# Antibody variants against a DUF1508 domain-containing protein

The target is a DUF1508 domain-containing protein from Fodinibius.

Target sequence: MSKANKSLEEYYKIGNYRGFYKIREHTYKLSAKTHLTFSNGEKELFASGQFKEEALQKMFVKIDSYLSEQESSKSDSKSIQNSK

Starting antibody Fv, with heavy (HC) and light (LC) chains each numbered sequentially: VH: QVQLQQSDAELVKPGASVKISCKASGYTFTYQIFHWVKQKPEQGLEWIGYILAVSGIKKYNEKFKGKATLTADKSSSTAYMQLNSLTSEDSAVYFCKMEGTAYWGQGTTLTVSS VL: DIVMTQSQKFMSTSLGNRVSVTCKASQNIDQLLAWFQQKPGQSPKTLIYSASNRFSGVPDRFTGSGSGTDFTLTINNVQSEDLAEYFCQQAYQYPDTFGGGTKLEIK

In silico complex, binder last:
């Protein structure tokens, strides 16, 4: 089972992705195009896709990237050599 | 079909606080998101914020930070909005609405008068 | 904040006519726009979401169109119960913002 399929299955079972909940979903009637807003209470992330599952997978990538950036920023701020 | 019932009208003095409730009944969603909206007769509608009842995740319009506090009780499908340090500018009708539906509460009229 | 503009504050029409209410966004909002109806003394009722999707129970004489920045609510075969104020709302970015409203009068 691919990582993308595992993430979708887990999301549908749990109802959130790594602490991010779906806050808003818009689907255009004629095309199934989907816009999503997710939030963990501190950050809102936005993604769109040609259909719901594509939009969800793009959202999970955005969430993963955001969380990775937060971890990298924490590592950088702990450096003694950082700007001081 | 979702019905949203708000608490009764309030008449209060400047400086007081009030807490307005919004209870959802009928068909309910697991992930209920309540929005709050202010309407003054000549000024149209202003979005105050939302709260996701199951988690307490919320967002405020910057204009209402410090003025409004959103809470929810997921077990009773009820959202609350507390308004603090009331002035005459807070006199309005306040609506709740449910994300993803056509349903609005009946409105709660707040009158702040000395 | 995204500014939503409804350039016509008042419109007047006769029973059976077709009217169009317009709404302009200050930036691209794709199709993330809703239309609300508010009858005198009542709470709003959402008619249209995602620019063109009717909620269940909304008469099919109400249609929404547009994308990007220019949006239209069209009311075909206007009925007496359509006496109301109509306003748009964008749901593209927070804070949600509303148009100033268009009051429809029926002669």
């Amino acid at each position: 089972m691919s990582k993308a399929n595992k993430s979708l299955e887990e999301y549908y079972k749990i109802g959130n992705y790594r602490g991010f909940y779906k806050i808003r979903e818009h689907t255009y009637k004629l095309s199934a195009k989907t816009h999503l807003t997710f939030s963990n209470g501190e950050k809102e992330l936005f993604a769109s896709g040609q259909f719901k599952e594509e939009a969800l997978q793009k959202m999970f990538v955005k969430i993963d990237s955001y969380l990775s950036e937060q971890e990298s920023s924490k590592s950088d701020s702990k450096s003694i050599q950082n700007s001081k | 079909q979702v019905q949203l019932q708000q608490s009764d009208a309030e008449l209060v003095k400047p400086g007081a606080s009030v807490k307005i409730s919004c209870k959802a009944s009928g068909y309910t969603f697991t992930y209920q998101i309540f929005h709050w909206v202010k309407q003054k007769p000549e000024q149209g509608l202003e979005w105050i914020g939302y709260i996701l009842a199951v988690s307490g995740i919320k967002k405020y319009n910057e204009k209402f930070k410090g003025k409004a506090t959103l809470t929810a009780d997921k077990s009773s499908s009820t959202a609350y909005m507390q308004l603090n340090s009331l002035t005459s500018e807070d006199s309005a009708v306040y609506f709740c609405k449910m994300e993803g539906t056509a349903y609005w509460g009946q409105g709660t009229t707040l009158t702040v008068s000395s | 904040d995204i500014v939503m503009t409804q350039s016509q504050k008042f419109m007047s029409t006769s029973l059976g006519n077709r009217v169009s209410v317009t709404c302009k966004a200050s930036q691209n909002i794709d199709q993330l726009l809703a239309w609300f109806q508010q009858k005198p003394g009542q709470s709003p009722k959402t008619l249209i979401y995602s620019a063109s999707n009717r909620f269940s129970g909304v008469p099919d004489r109400f249609t929404g169109s547009g994308s990007g920045t220019d949006f239209t609510l069209t009311i075909n075969n206007v009925q007496s119960e359509d006496l109301a104020e109509y306003f748009c709302q964008q749901a593209y970015q927070y804070p949600d913002t509303f148009g100033g409203g268009t009051k429809l009068e029926i002669k």

Every structure here is predicted, and every judgment about binding is computed from those structures rather than measured.

## HC lysine 58 to threonine, HC lysine 59 to arginine, LC tyrosine 94 to aspartate

Q: How does this variant compare with the parent sequence, here the starting design?

A: It is predicted to bind far worse. In the parent, HC Lys58 only grazes target Gly41, while HC Lys59 forms a salt bridge with target Glu44 and LC Tyr94 rests against it. The variant has no reliable pose, but an aspartate beside that glutamate could plausibly repel it.

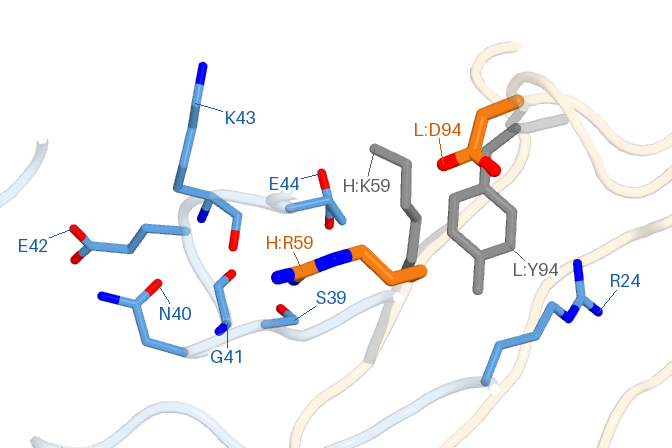
LC tyrosine 94 to aspartate and HC lysine 59 to arginine, overlaid on the parent pose near target Arg24 and Glu44, with old side chains gray, new ones orange and target residues blue. The close-ups each come from a single predicted structure, whose polar contacts are dashed; a bond that most other predictions lack is treated as absent in the text.

## LC serine 50 to glycine, LC aspartate 96 to tryptophan

Q: What follows from these mutations in CDR-L2 and CDR-L3?

A: They are predicted to destabilize the complex severely, leaving no trustworthy pose. Glycine lacks the hydroxyl with which LC Ser50 hydrogen-bonds to target His26, and tryptophan cannot reproduce the salt bridge from LC Asp96 to target Arg24. Either loss could matter.

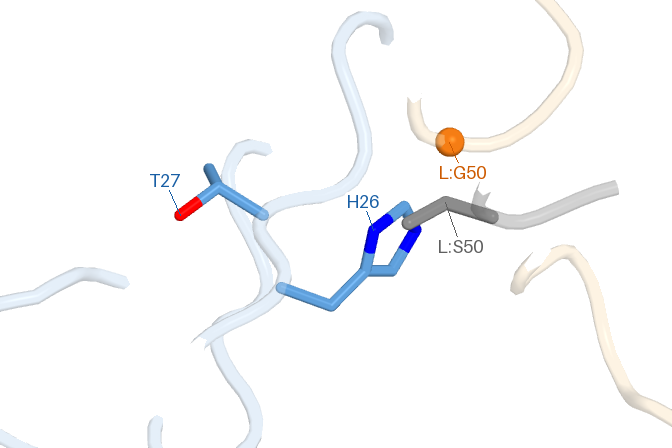
LC serine 50 to glycine, beside target His26 and Thr27.

## HC isoleucine 57 to tyrosine, LC aspartate 30 to threonine, LC aspartate 96 to glutamate

Q: How do these three mutations fare together?

A: Much worse binding is predicted. In the parent, HC Ile57 fits against target Tyr21, Ser39, Asn40 and Gly41, LC Asp30 touches target His35, and LC Asp96 pairs with target Arg24. The longer tyrosine and glutamate may fit poorly, though the model cannot place this variant with confidence.

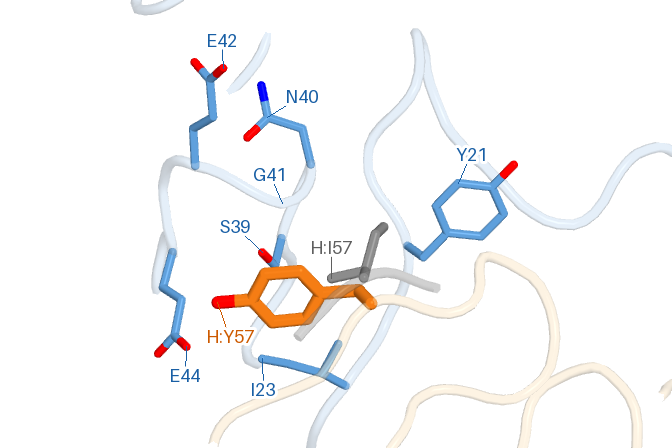
HC isoleucine 57 to tyrosine, near target Tyr21, Ser39, Asn40 and Gly41.

## HC tyrosine 50 to glutamine, HC isoleucine 57 to glycine

Q: What happens when both mutations fall in CDR-H2?

A: The variant is predicted to bind far worse, again without a dependable pose. HC Tyr50 normally lies against target Ile23, and HC Ile57 spans target Tyr21 and the Ser39 to Gly41 stretch. Glutamine and glycine probably leave too little nonpolar surface to cover this patch.

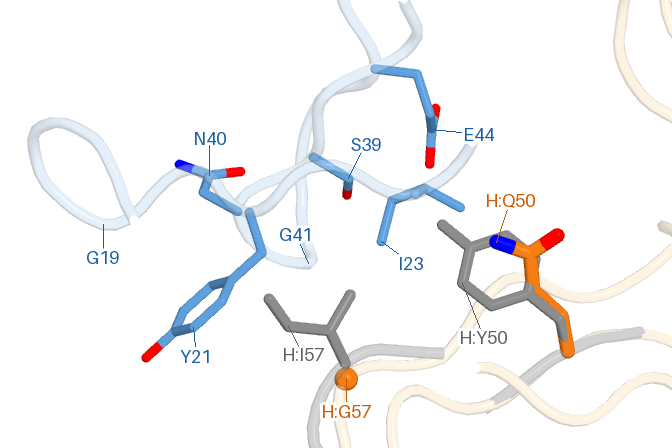
HC isoleucine 57 to glycine and HC tyrosine 50 to glutamine, overlaid on the parent pose near target Tyr21 and Ile23.

## LC asparagine 53 to aspartate, LC tyrosine 94 to phenylalanine

Q: What do these conservative mutations do?

A: They are predicted to stabilize the complex, and this variant becomes the parent sequence. LC Asp53 gives up the asparagine's hydrogen bonds to the backbone of target Thr27 and Lys29, but stays against Lys29, whose charge it complements. LC Phe94 keeps the contact with target Glu44 and adds Ile23 and Arg24, perhaps because the ring settles differently without its hydroxyl. Either mutation could supply the gain.

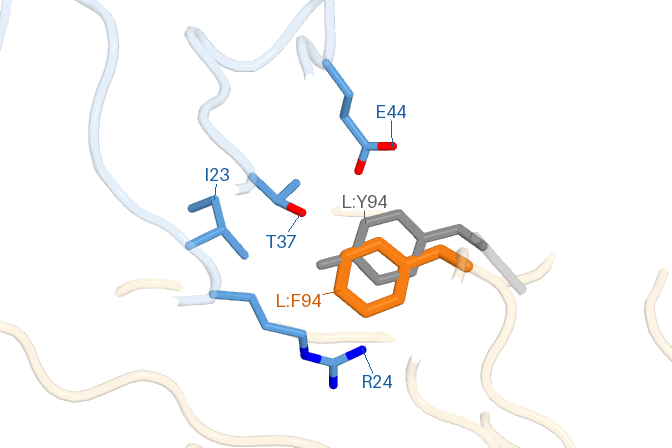
LC tyrosine 94 to phenylalanine, among target Ile23, Arg24 and Glu44.

## HC tyrosine 50 to phenylalanine, LC aspartate 96 to glutamate

Q: How does another conservative pair compare with the new parent?

A: It is predicted to bind much worse. Yet HC Phe50 still meets target Ile23, and LC Glu96 retains the salt bridge to target Arg24. The contacts do not explain the drop.

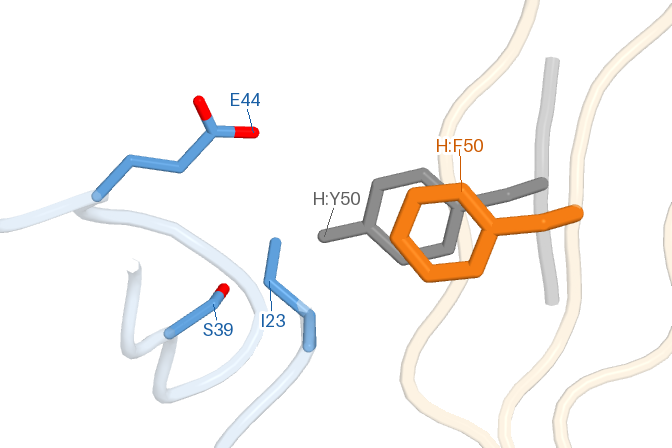
HC tyrosine 50 to phenylalanine, near target Ile23, Ser39 and Glu44.

## HC leucine 52 to valine, LC serine 50 to asparagine

Q: What comes of mutating the second CDR of each chain?

A: Predicted binding is essentially unchanged, and the parent stays. The shorter HC Val52 only brushes target Tyr21, where leucine sat firmly. LC Asn50 preserves serine's hydrogen bond to target His26 and contact with Tyr28, and adds a bond to the Thr27 backbone. Loss and gain may cancel.

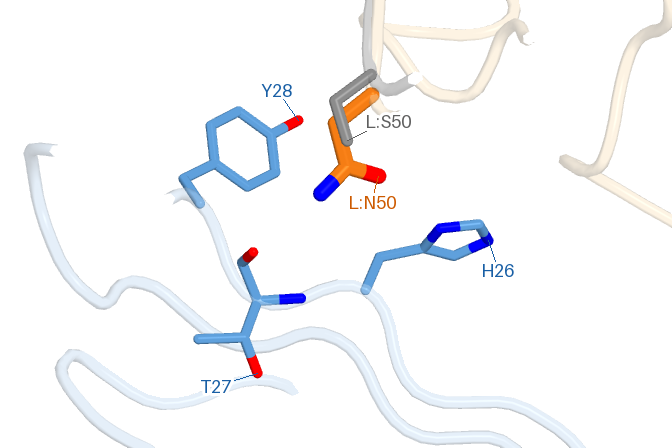
LC serine 50 to asparagine, beside target His26, Thr27 and Tyr28.

## HC tyrosine 50 to tryptophan, LC serine 50 to arginine

Q: How does the complex respond to two larger side chains?

A: The pair is predicted to destabilize it. HC Trp50 reaches target Ser39 as well as Ile23, while HC Ile57 loses Ser39. LC Arg50 lies along target His26 to Tyr28 and bonds to the Thr27 backbone, but the His26 hydrogen bond disappears, as does LC Asp53's contact with target Lys29. The added bulk may displace useful neighbors.

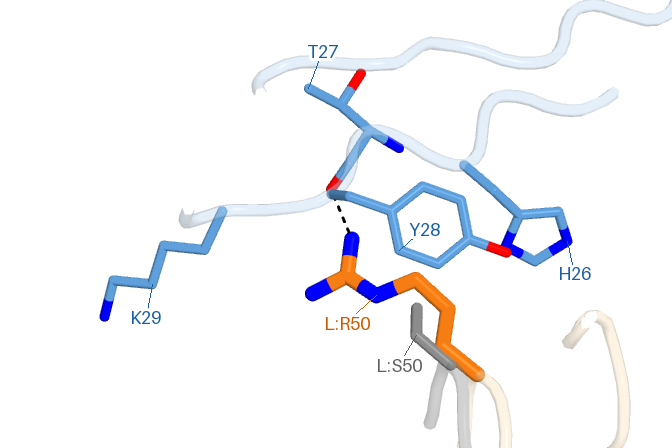
LC serine 50 to arginine, along target His26 to Lys29.

## HC tyrosine 31 to glycine, HC histidine 35 to tyrosine, HC isoleucine 57 to valine

Q: Where do these heavy-chain mutations leave the design?

A: It is predicted to bind far worse. HC Gly31 loses the ring's contacts with target Gly15 and Tyr21, and HC Val57 keeps target Asn40 and Gly41 but no longer reaches Tyr21 or Ser39. HC Tyr35, like histidine, hardly meets target Arg24. Uncovering target Tyr21 is a likely cost.

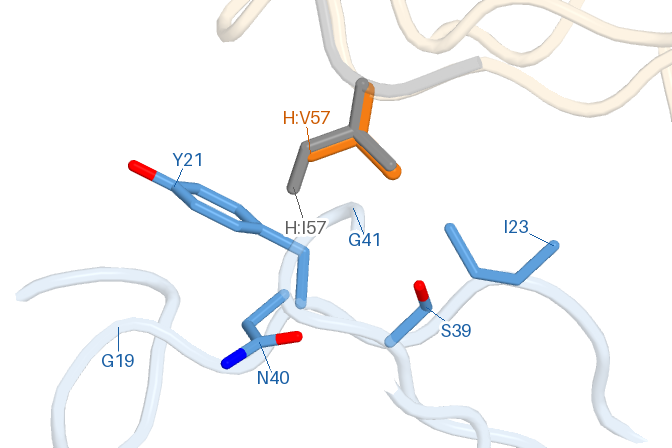
HC isoleucine 57 to valine, near target Tyr21, Ser39, Asn40 and Gly41.

## HC glutamate 99 to leucine, LC glutamine 31 to tyrosine, LC aspartate 53 to tyrosine

Q: What is the effect of three more hydrophobic residues?

A: The variant is predicted to bind worse. LC Tyr31 extends beyond glutamine's contact with target Tyr28 to His26, Thr27, Lys33 and His35, and LC Asp30 gains a salt bridge to target Lys33. LC Tyr53 stays against target Lys29, without a complementary charge. However, HC Leu99 forfeits the CDR-H3 salt bridge to target Arg24, and LC Phe94 leaves target Ile23. These losses may outweigh the broader contact.

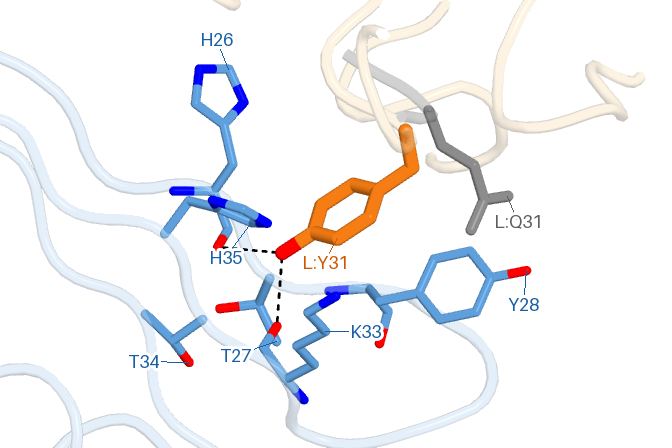
LC glutamine 31 to tyrosine, near target His26, Tyr28, Lys33 and His35.

## HC serine 55 to isoleucine, LC alanine 91 to glutamate, LC phenylalanine 94 to valine

Q: How does this combination across CDR-H2 and CDR-L3 perform?

A: The model predicts a less stable complex. HC Ile55 touches target Tyr21 as serine does, and LC Glu91 adds a salt bridge to target Arg24 and a hydrogen bond to His26. But LC Val94 loses the ring's contacts with target Ile23 and Arg24 and barely reaches Glu44, whose salt bridge to HC Lys59 also breaks. The smaller side chain at LC 94 is a plausible cause.

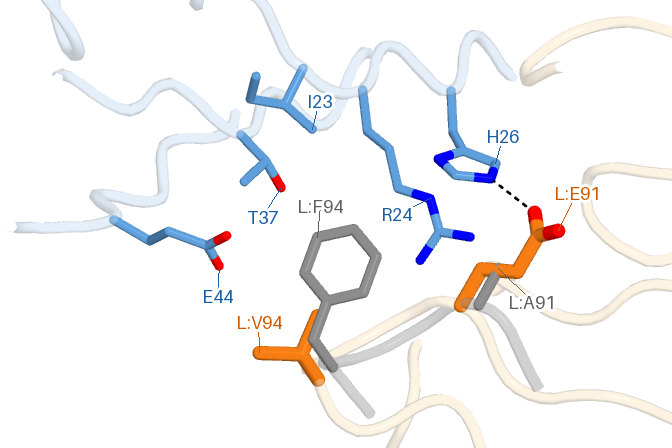
LC alanine 91 to glutamate and LC phenylalanine 94 to valine, near target Ile23, Arg24, His26 and Glu44.

## HC tyrosine 50 to methionine, HC isoleucine 57 to proline, LC phenylalanine 94 to serine

Q: What does the model make of these replacements?

A: It predicts much worse binding and finds no convincing pose. Both aromatic rings that meet target Ile23 in the parent are gone, and proline may distort the loop that holds HC 57 against target Tyr21.

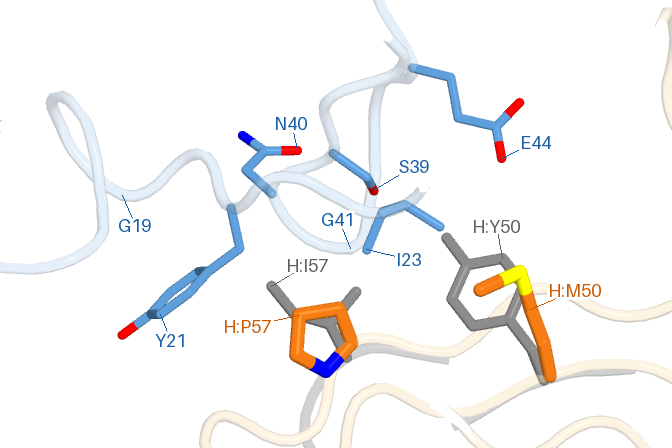
HC isoleucine 57 to proline and HC tyrosine 50 to methionine, overlaid on the parent pose near target Tyr21 and Ile23.

## HC serine 55 to glycine, LC leucine 32 to proline, LC tyrosine 49 to tryptophan

Q: What happens when a framework mutation accompanies two loop mutations?

A: Together they are predicted to destabilize the complex. The framework's LC Trp49 hydrogen-bonds to target His26, whereas tyrosine only skims Lys29, and LC Asp30 pairs with target Lys33. Meanwhile, LC Pro32 keeps target His26 but loses Tyr28 and His35, and HC Gly55 scarcely contacts target Tyr21. Thinner packing probably dominates.

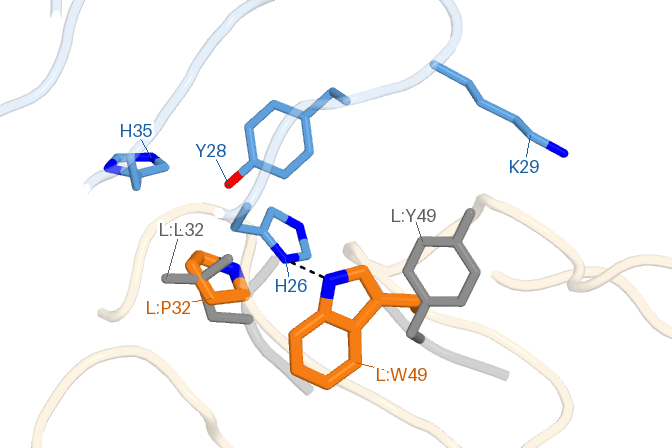
LC leucine 32 to proline and LC tyrosine 49 to tryptophan, near target His26, Tyr28, Lys29 and His35.

## HC tyrosine 50 to phenylalanine, LC aspartate 53 to glutamate

Q: How does phenylalanine at HC 50 fare with a different partner mutation?

A: This variant is predicted to bind worse. HC Phe50 remains on target Ile23, but LC Glu53 largely slips off target Lys29, and HC Tyr31 loses target Gly15. Both variants carrying HC Phe50 fall behind, suggesting a role for the tyrosine hydroxyl, although neither isolates it.

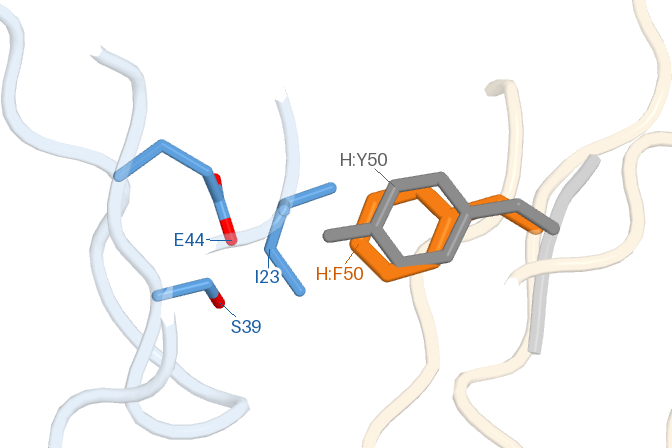
HC tyrosine 50 to phenylalanine, with target Ile23, Ser39 and Glu44.

## LC glutamine 31 to lysine, LC alanine 91 to glutamate, LC glutamine 93 to arginine

Q: What results from three new charges on the light chain?

A: The variant is predicted to bind better and becomes the parent sequence. LC Lys31 keeps the contact with target Tyr28 and adds a backbone hydrogen bond. LC Glu91 retains alanine's contacts with target Arg24 and hydrogen-bonds to His26, while LC Arg93 reaches target Phe46, where glutamine has no lasting contact. Nearby, LC Asp30 engages target Tyr28, Lys33 and His35, though LC Phe94 leaves target Glu44. Widening the interface while keeping its core probably helps, but no single mutation can take the credit.

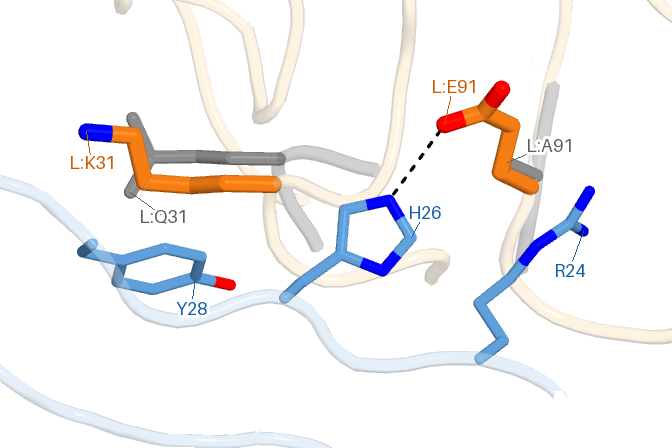
LC alanine 91 to glutamate and LC glutamine 31 to lysine, beside target Arg24, His26 and Tyr28.

## HC histidine 35 to tryptophan, LC glutamate 91 to leucine

Q: How does this pair compare with the updated parent?

A: Predicted binding is worse. HC Trp35 remains only marginally in touch with target Arg24. LC Leu91 still rests on target Arg24 and His26 but cannot hydrogen-bond to His26, which bonds to LC Ser50 instead. Glutamate may suit this basic patch better, or the tryptophan may crowd its surroundings.

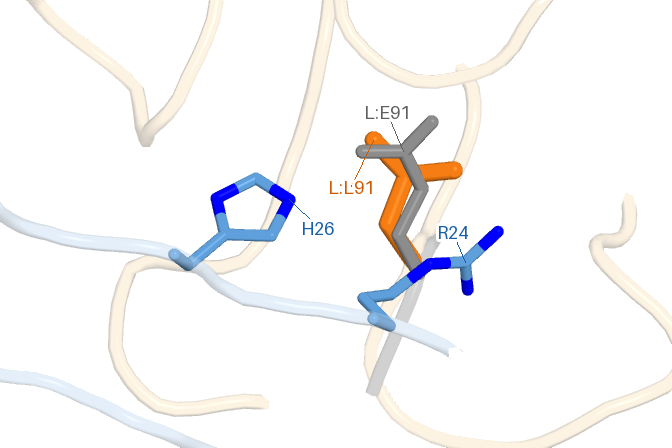
LC glutamate 91 to leucine, beside target Arg24 and His26.

## HC isoleucine 57 to leucine, LC aspartate 53 to phenylalanine, LC phenylalanine 94 to tryptophan

Q: What do these mutations in three different loops do?

A: They are predicted to destabilize the complex greatly. HC Leu57 keeps target Ser39 to Gly41 but loses Tyr21. LC Phe53 gains target Tyr28, yet gives up aspartate's charge and its hydrogen bond to the Lys29 backbone. LC Trp94 and HC Tyr50 both gain hydrogen bonds to target Glu44, which apparently cannot compensate.

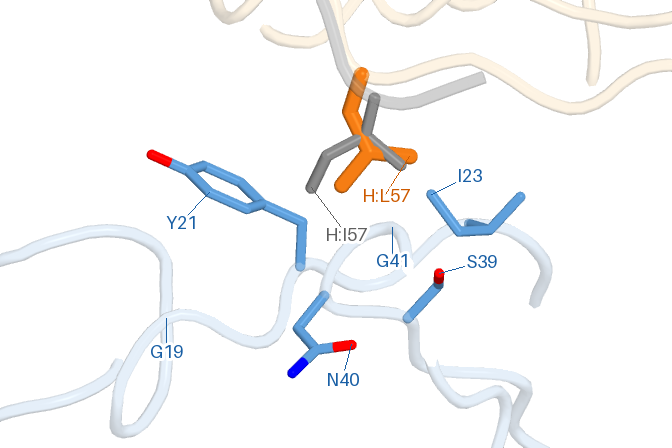
HC isoleucine 57 to leucine, near target Tyr21, Ser39, Asn40 and Gly41.

## What this target wants from a binder

The best design carries five LC mutations: glutamine 31 to lysine, asparagine 53 to aspartate, alanine 91 to glutamate, glutamine 93 to arginine and tyrosine 94 to phenylalanine. It is predicted to bind far better than the starting design, with a confidently modelled interface.

Final sequence: VH: QVQLQQSDAELVKPGASVKISCKASGYTFTYQIFHWVKQKPEQGLEWIGYILAVSGIKKYNEKFKGKATLTADKSSSTAYMQLNSLTSEDSAVYFCKMEGTAYWGQGTTLTVSS VL: DIVMTQSQKFMSTSLGNRVSVTCKASQNIDKLLAWFQQKPGQSPKTLIYSASDRFSGVPDRFTGSGSGTDFTLTINNVQSEDLAEYFCQQEYRFPDTFGGGTKLEIK

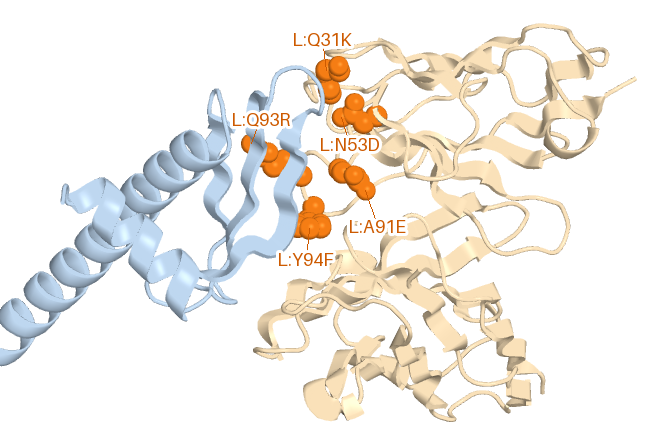
The final complex, with the target pale blue, the binder pale orange and side chains that differ from the start as orange spheres.

The predictions favor close nonpolar packing over target Tyr21 and Ile23, supplied mainly by HC Tyr31, Ile33, Tyr50 and Ile57 and by LC Phe94. They also favor complementary charges: HC Glu99 and LC Asp96 for target Arg24, HC Lys59 for target Glu44, LC Asp30 for target Lys33, and LC Asp53 beside target Lys29. Around target His26 and Tyr28, the preferred design combines packing from LC Leu32 with hydrogen bonds from LC Glu91 and Lys31, while LC Arg93 extends the interface to target Phe46.

The predictions argue against shrinking the main packing residues, removing the acids around target Arg24, or adding bulk simply to gain contacts. Every variant that replaces HC Tyr50, HC Ile57 or LC Asp96 is predicted to bind worse, even with similar side chains. Because mutations always come in groups, these preferences remain inferences.